How can a binder cover exposed tyrosine and leucine side chains while accommodating the acidic groups beside them? That is the problem posed by this site on a SnoaL-like domain-containing protein, faced here by a 93-residue minibinder. All structures and outcomes below are computed predictions, not assay measurements.

Target sequence: MKQFKALMRVWMAGILMVTACAAQAQSVQQNKDVVQAFFRLMFEEHQVEEAVSRYVDRQFVQHNPYLESGSAPLAEYFSLYFEQNPQASAEIKRMIAEGDLVVVHSLLKDGPEDRGQATVDIFRLTNGKIVEHWDVSQEIPENPANTNGMF

Starting binder: DKALLARFLKKASAVLARGTVPELNYMLIIYAMMKKEMQEEMAGKSEEEQAKIRKKYLAVDYEVFKEMKKVHEKLKAAAKAAKAKKKKGGKKK

Co-folded model of the target and the binder:
């Protein structure tokens, strides 16, 4: 009787662990899909209000020192930026995700003849919404010290 | 507002004079400066007055961005002309 109960508990714990791992992997992929869709609407289609209203929490926490938190300042800045730079774009080079974080490494250009910037954006997601953001960027130099590129 | 525009064009020129800052980043720095000044002016004002102040600053911000685009185009044209001159006049001296 005691041996049977112990084996049942181990077996039930094993099933719960496999189920939790599968849910974690699906959640990570869903977060990557959200960030991919956000980038497409924002940087490929320049549909700023739609991108922000669909994928960004209204009170999201911003760590870029030149923007306030919240979705409204983000939409305001990018609306102004894309009006002056209608061919600006971002090309995702790689995307890495774990837990509730998604990291995007991308080439950001003001227009097609711009050398651009290498940018890393870090997003935290909750329930399919971007709730927190950090970034760093580095200008792509005309005369780099090596020939490997920045991606 | 001409006085506000002139002041922020001066600030934009000072940002550019600090060296190589990517275009996206210096536009963001100027936006942040204008937003801060707007918020200081709005402090203690009614909602109606705040809306008027916000509209004023956004219009100036738009014009500053427009003028910075013109400066960028002139710089690109000057660089292109200098490159063409170097190609033609490599035997000068």
């Amino acid at each position: 009787m005691k041996q049977f109960k112990a084996l049942m508990r181990v077996w039930m714990a094993g099933i719960l662990m496999v189920t939790a791992c599968a849910a974690q992997a699906q959640s990570v992929q869903q977060n990557k899909d959200v960030v991919q869709a956000f980038f497409r609407l924002m940087f490929e289609e320049h549909q700023v209000e739609e991108a922000v209203s669909r994928y960004v929490d209204r009170q999201f926490v911003q760590h870029n020192p030149y923007l306030e938190s919240g979705s409204a300042p983000l939409a305001e800045y990018f609306s102004l930026y894309f009006e002056q730079n209608p061919q600006a774009s971002a090309e995702i080079k790689r995307m890495i995700a774990e837990g509730d974080l998604v990291v995007v490494h991308s080439l950001l250009k003001d227009g097609p003849e711009d050398r651009g910037q290498a940018t890393v954006d870090i997003f935290r997601l909750t329930n399919g919404k971007i709730v927190e953001h950090w970034d760093v960027s580095q200008e792509i130099p005309e005369n780099p010290a090596n020939t490997n590129g920045m991606f | 507002d001409k006085a506000l525009l002139a002041r922020f064009l001066k600030k934009a020129s000072a940002v550019l004079a600090r060296g190589t800052v990517p275009e996206l980043n210096y536009m963001l720095i100027i936006y942040a400066m204008m937003k801060k000044e707007m918020q200081e002016e709005m402090a203690g004002k009614s909602e109606e007055e705040q809306a008027k102040i916000r509209k004023k600053y956004l219009a100036v911000d738009y014009e500053v961005f427009k003028e910075m685009k013109k400066v960028h185009e002139k710089l690109k044209a000057a660089a292109k002309a200098a490159k063409a001159k170097k190609k033609k006049g490599g035997k000068k001296k």

Does methionine in place of the binder's Leu24 favour binding or disfavour it? Disfavours it, the prediction says. Leu24, in helix 2, rests against target Tyr77 and Tyr81, while the variant has no reliable pose. Branched leucine may fit these rings better than flexible methionine, and it stays.

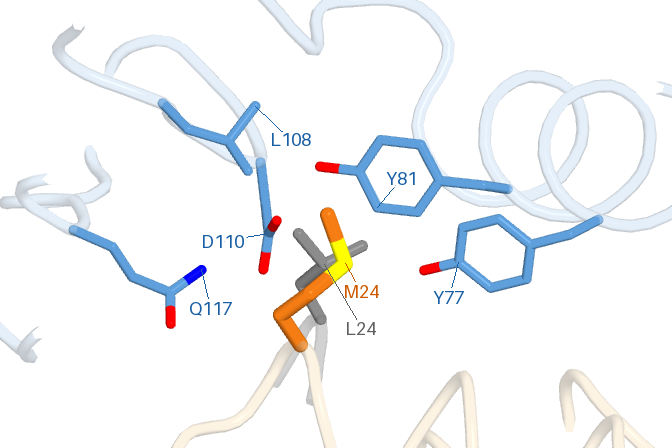
Methionine (orange) in place of Leu24 (gray), with target residues including Tyr77 and Tyr81 in blue. Here and below, any dashes link polar atoms that lie close in one sampled model; some don't hold up in repeat predictions, and the text doesn't count them.

Which direction does binding move with serine in place of Asn25 and valine in place of Leu28? Sharply downward, as modelled. In helix 2, Asn25 hydrogen-bonds to target Ser137, and Leu28 covers target Tyr66, Leu67 and Tyr77. Shorter side chains may leave gaps, but the variant's placement is uncertain. Neither mutation is kept.

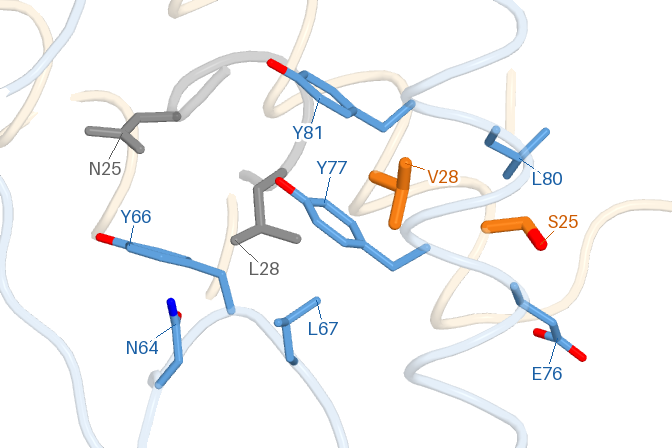
Serine at 25 and valine at 28, with target Tyr66, Leu67 and Tyr77.

With isoleucine in place of Leu28 and glutamate in place of Tyr31, is the binder stronger or weaker than the best design so far? Much weaker, by prediction, so the start stands. Tyr31 lies against target Leu67, Tyr77 and Leu80 and hydrogen-bonds to Glu76. No dependable pose emerges; repulsion from Glu76 or altered branching at 28 could be responsible.

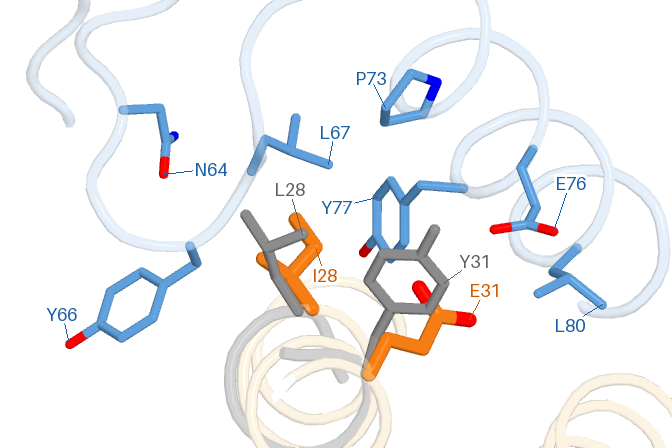
Isoleucine at 28 and glutamate at 31, laid onto the earlier pose, with target Leu67, Glu76 and Tyr77.

Is arginine in place of Tyr62 affinity-enhancing, affinity-reducing or affinity-neutral? Affinity-enhancing in the computation, and it is carried forward. From helix 3, tyrosine touches target Leu80 and Glu83; arginine forms a salt bridge with Glu83, while binder Leu58 takes up contact with Leu80. The gain may owe as much to removing tyrosine as to adding charge.

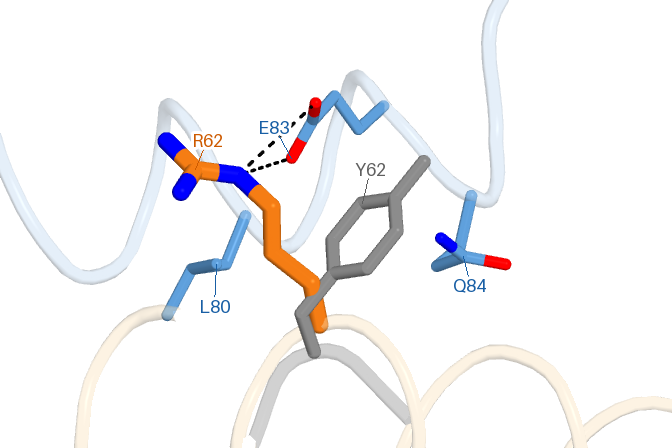
Arginine in place of Tyr62, with target Leu80, Glu83 and Gln84.

Is isoleucine in place of Glu23 neutral for binding? No, it is predicted to be beneficial, and is kept. Glu23, early in helix 2, holds a negative charge near target Asp110. Isoleucine packs against that aspartate and adds a backbone hydrogen bond to it, so relief of repulsion is a likely explanation.

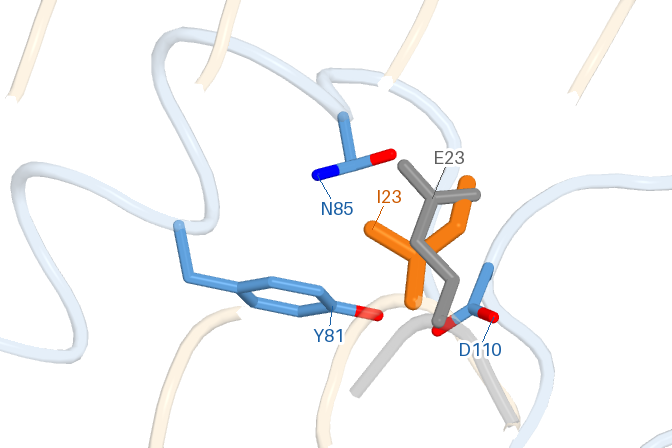
Isoleucine in place of Glu23, with target Tyr81, Asn85 and Asp110.

Do phenylalanine in place of Tyr31 and tyrosine in place of His72 favour binding or disfavour it? They strongly disfavour predicted binding and are dropped. Phenylalanine cannot supply Tyr31's hydrogen bond to target Glu76, while His72, in helix 3, has no lasting target contact. Without a trustworthy pose, so large a fall remains unexplained.

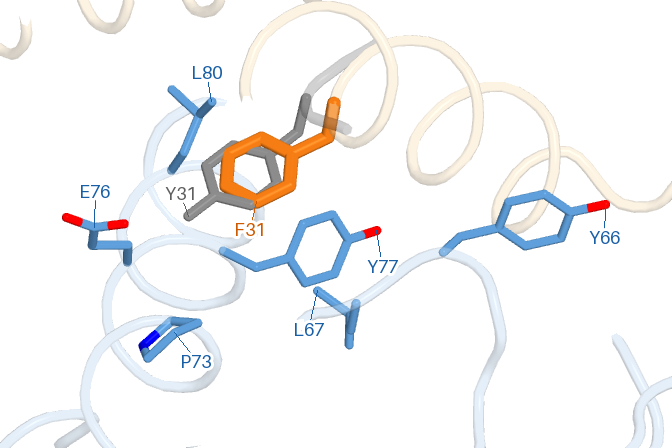
Phenylalanine in place of Tyr31, with target Leu67, Glu76 and Tyr77.

Which way does binding move with leucine in place of Ile23 and tyrosine in place of Leu58? Downward, as computed, so neither stays. Leucine still touches target Asp110, but binder positions 23 and 24 lose their backbone hydrogen bonds to it. In helix 3, Tyr58 hydrogen-bonds to target Glu76 but gives up Leu80. Either loss could matter.

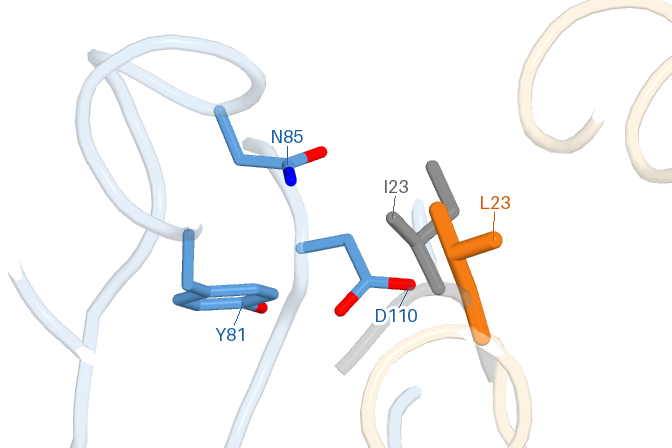
Leucine in place of Ile23, with target Tyr81, Asn85 and Asp110.

Is the variant with threonine in place of Lys35 and lysine in place of Asp61 a stronger or weaker binder? Stronger, by prediction, and both mutations carry forward. In helix 2, position 35 surrenders salt bridges to target Glu68 and Glu76, though threonine still touches Glu68. In helix 3, Asp61 only grazes target Leu80, whereas lysine lies against it and pairs with Glu76. Reversing that charge plausibly suits the acidic surface, although neither mutation is tested alone.

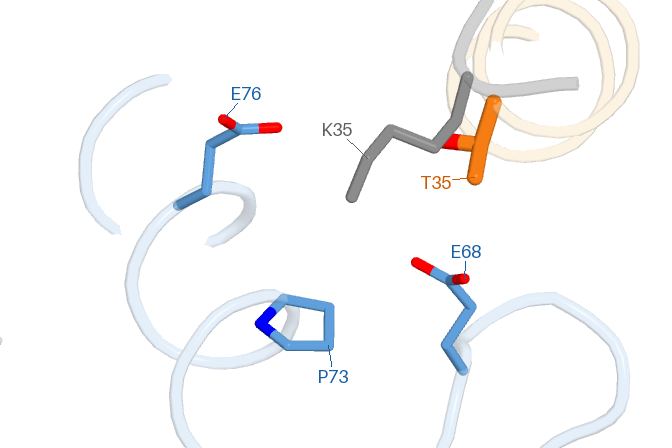
Threonine in place of Lys35, with target Glu68, Pro73 and Glu76.

Do lysine in place of Pro22 and arginine in place of His72 enhance affinity, reduce it or leave it alone? They reduce modelled affinity and are discarded. The loop proline sits against target Gly116 and Gln117; lysine meets Glu139 instead, and binder Ile23 loses hold of target Asp110. Arg72 finds no steady partner. Proline's rigidity may help position the start of helix 2.

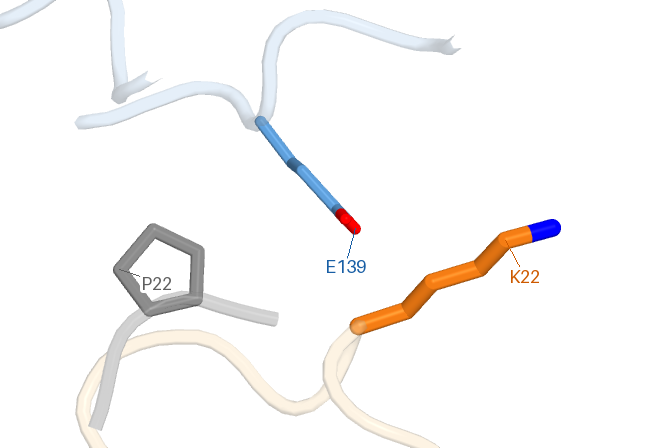
Lysine in place of Pro22, the old binder laid onto the new pose, with target Glu139.

Are histidine in place of Asn25 and lysine in place of Gln39 neutral for binding? Yes, about neutral in the prediction, and neither is adopted. Position 25 trades a hydrogen bond to target Gln117 for contact with Tyr66. Further along helix 2, position 39 turns its hydrogen bond with target Glu68 into a salt bridge. These exchanges may be small or may cancel.

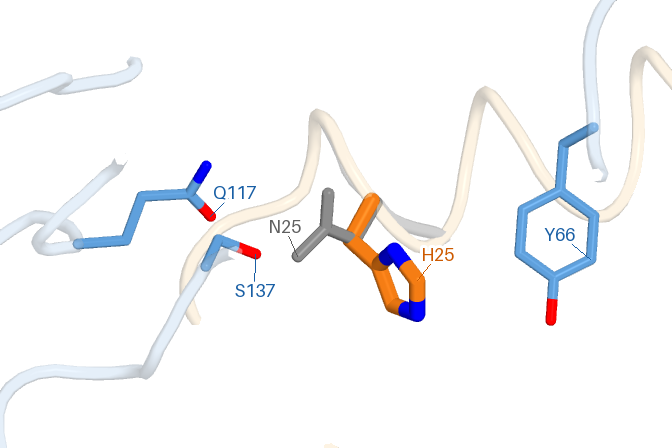
Histidine in place of Asn25, with target Tyr66, Gln117 and Ser137.

Does histidine in place of the binder's Lys66 favour binding or disfavour it? Neither, the prediction suggests, so lysine remains. Both reach target Gln84 from helix 3. Histidine adds a hydrogen bond, which perhaps only replaces one made with water.

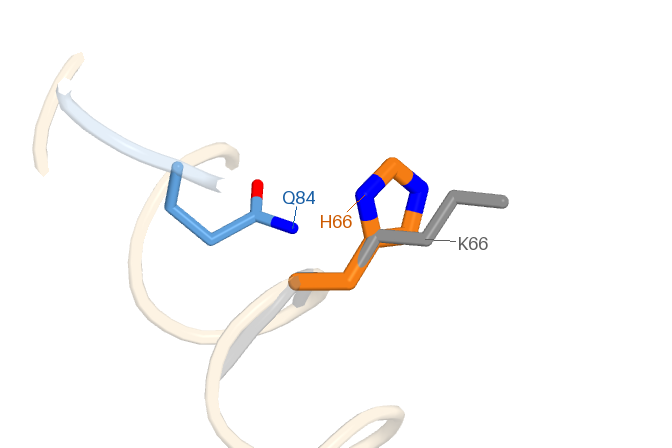
Histidine in place of Lys66, with target Gln84.

Which direction does binding move with leucine in place of both Ile23 and Asn25? Nowhere; predicted binding stays roughly flat, and the best design so far stands. Leu23 retains the backbone hydrogen bond to target Asp110, while Leu25 exchanges a hydrogen bond to target Gln117 for possibly compensating contact with Tyr66.

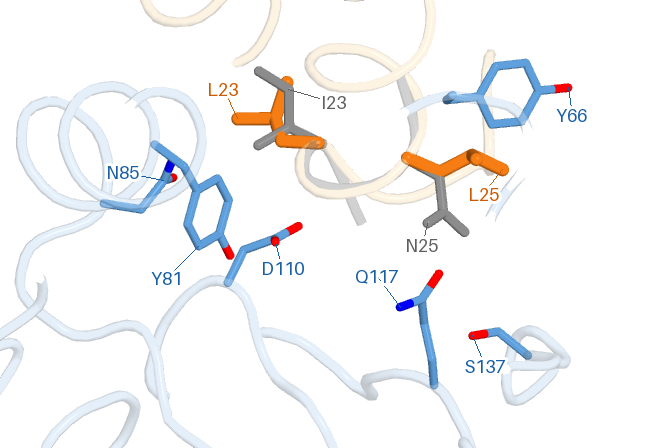
Leucines at 23 and 25, with target Tyr66, Asp110 and Gln117.

Is the binder stronger or weaker with glycine in place of Val21 and asparagine in place of Gln39? Much stronger, as modelled, and both are kept. In the loop, glycine nearly abandons valine's contact with target Glu139, which gains a hydrogen bond from binder Tyr26. Asn39 preserves the hydrogen bond to target Glu68. Glycine may let the loop settle, but the credit cannot be divided.

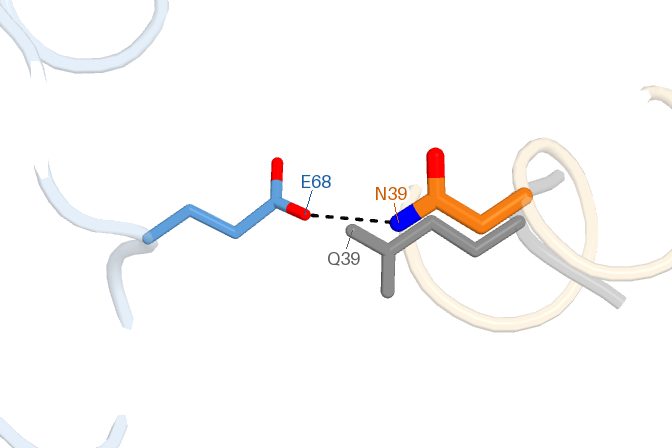
Asparagine in place of Gln39, with target Glu68.

Is valine in place of Met27 affinity-enhancing, affinity-reducing or affinity-neutral? About affinity-neutral, by computation, so methionine stays. From helix 2 it reaches target Tyr77, Tyr81 and Gln84, whereas valine reaches only Tyr77. The extra reach seems to contribute little.

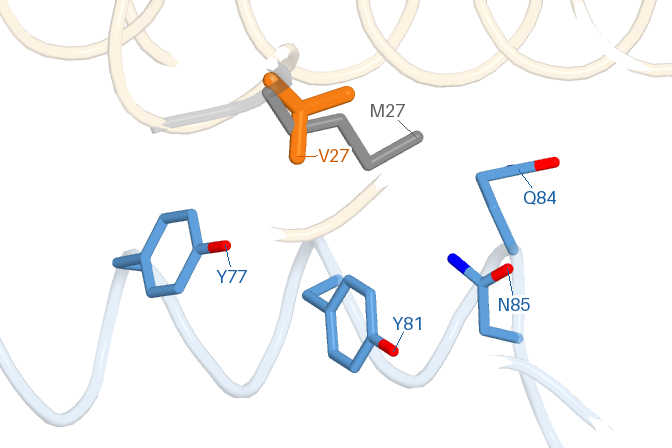
Valine in place of Met27, with target Tyr77, Tyr81 and Gln84.

Are asparagine in place of Tyr31 and leucine in place of Ala32 neutral for binding? Yes, roughly, in the prediction, and they are not retained. Of tyrosine's many partners, Asn31 keeps only target Tyr77, while Leu32, like alanine, touches target Tyr66. The larger leucine may compensate, or Tyr31 may matter less than its contacts imply.

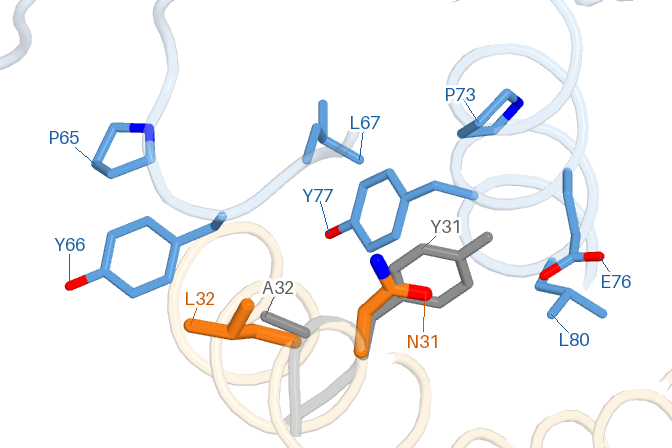
Asparagine at 31 and leucine at 32, with target Tyr66, Glu76 and Tyr77.

Does alanine in place of Arg62 favour binding or disfavour it? Neither, it seems from the modelling, and arginine stays. Alanine loses the salt bridge to target Glu83 and scarcely reaches Leu80, suggesting that the bridge is dispensable in this design.

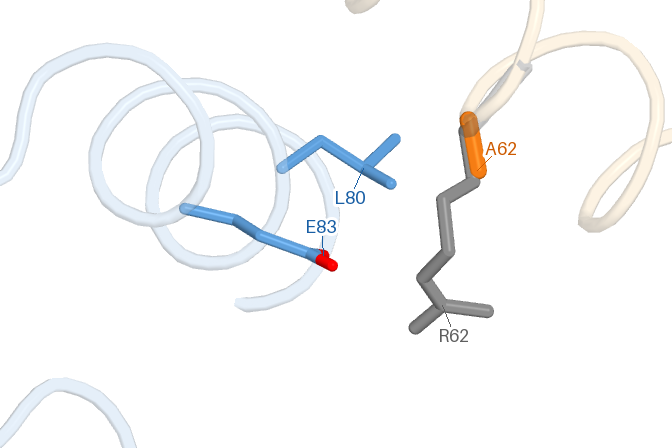
Alanine in place of Arg62, with target Leu80 and Glu83.

Which design ranks highest overall? The one carrying Gly21, Ile23, Thr35, Asn39, Lys61 and Arg62. It has a confidently modelled interface and is predicted to bind far better than the start.

Its sequence: DKALLARFLKKASAVLARGTGPILNYMLIIYAMMTKEMNEEMAGKSEEEQAKIRKKYLAVKREVFKEMKKVHEKLKAAAKAAKAKKKKGGKKK

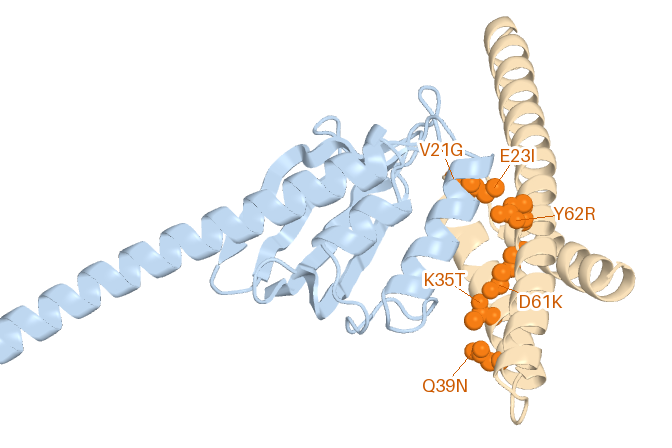
The final complex, with the target pale blue, the binder pale orange and side chains that differ from the start as orange spheres.

What does this target want from a binder? The predictions favour a hydrophobic face on helix 2, with Leu24 against target Tyr81 and Leu108, and Leu28 against target Tyr66, Leu67 and Tyr77. Binder Tyr31 extends that face, though it is replaceable in one pairing. Near the target's acids, they favour an uncharged side chain at 23 beside Asp110, lysine at 61 beside Glu76 (with threonine at 35), and a hydrogen-bonding group at 39 beside Glu68. The preferred binder loop has Pro22 and Gly21, the latter introduced alongside Asn39.

Binder positions 27, 62 and 66 allow some variation, although tyrosine at 62 ranks below arginine. The predictions argue against glutamate at 23 and methionine at 24 and, on the evidence of paired mutations only, against valine or isoleucine at 28, glutamate or phenylalanine at 31, and lysine at 22.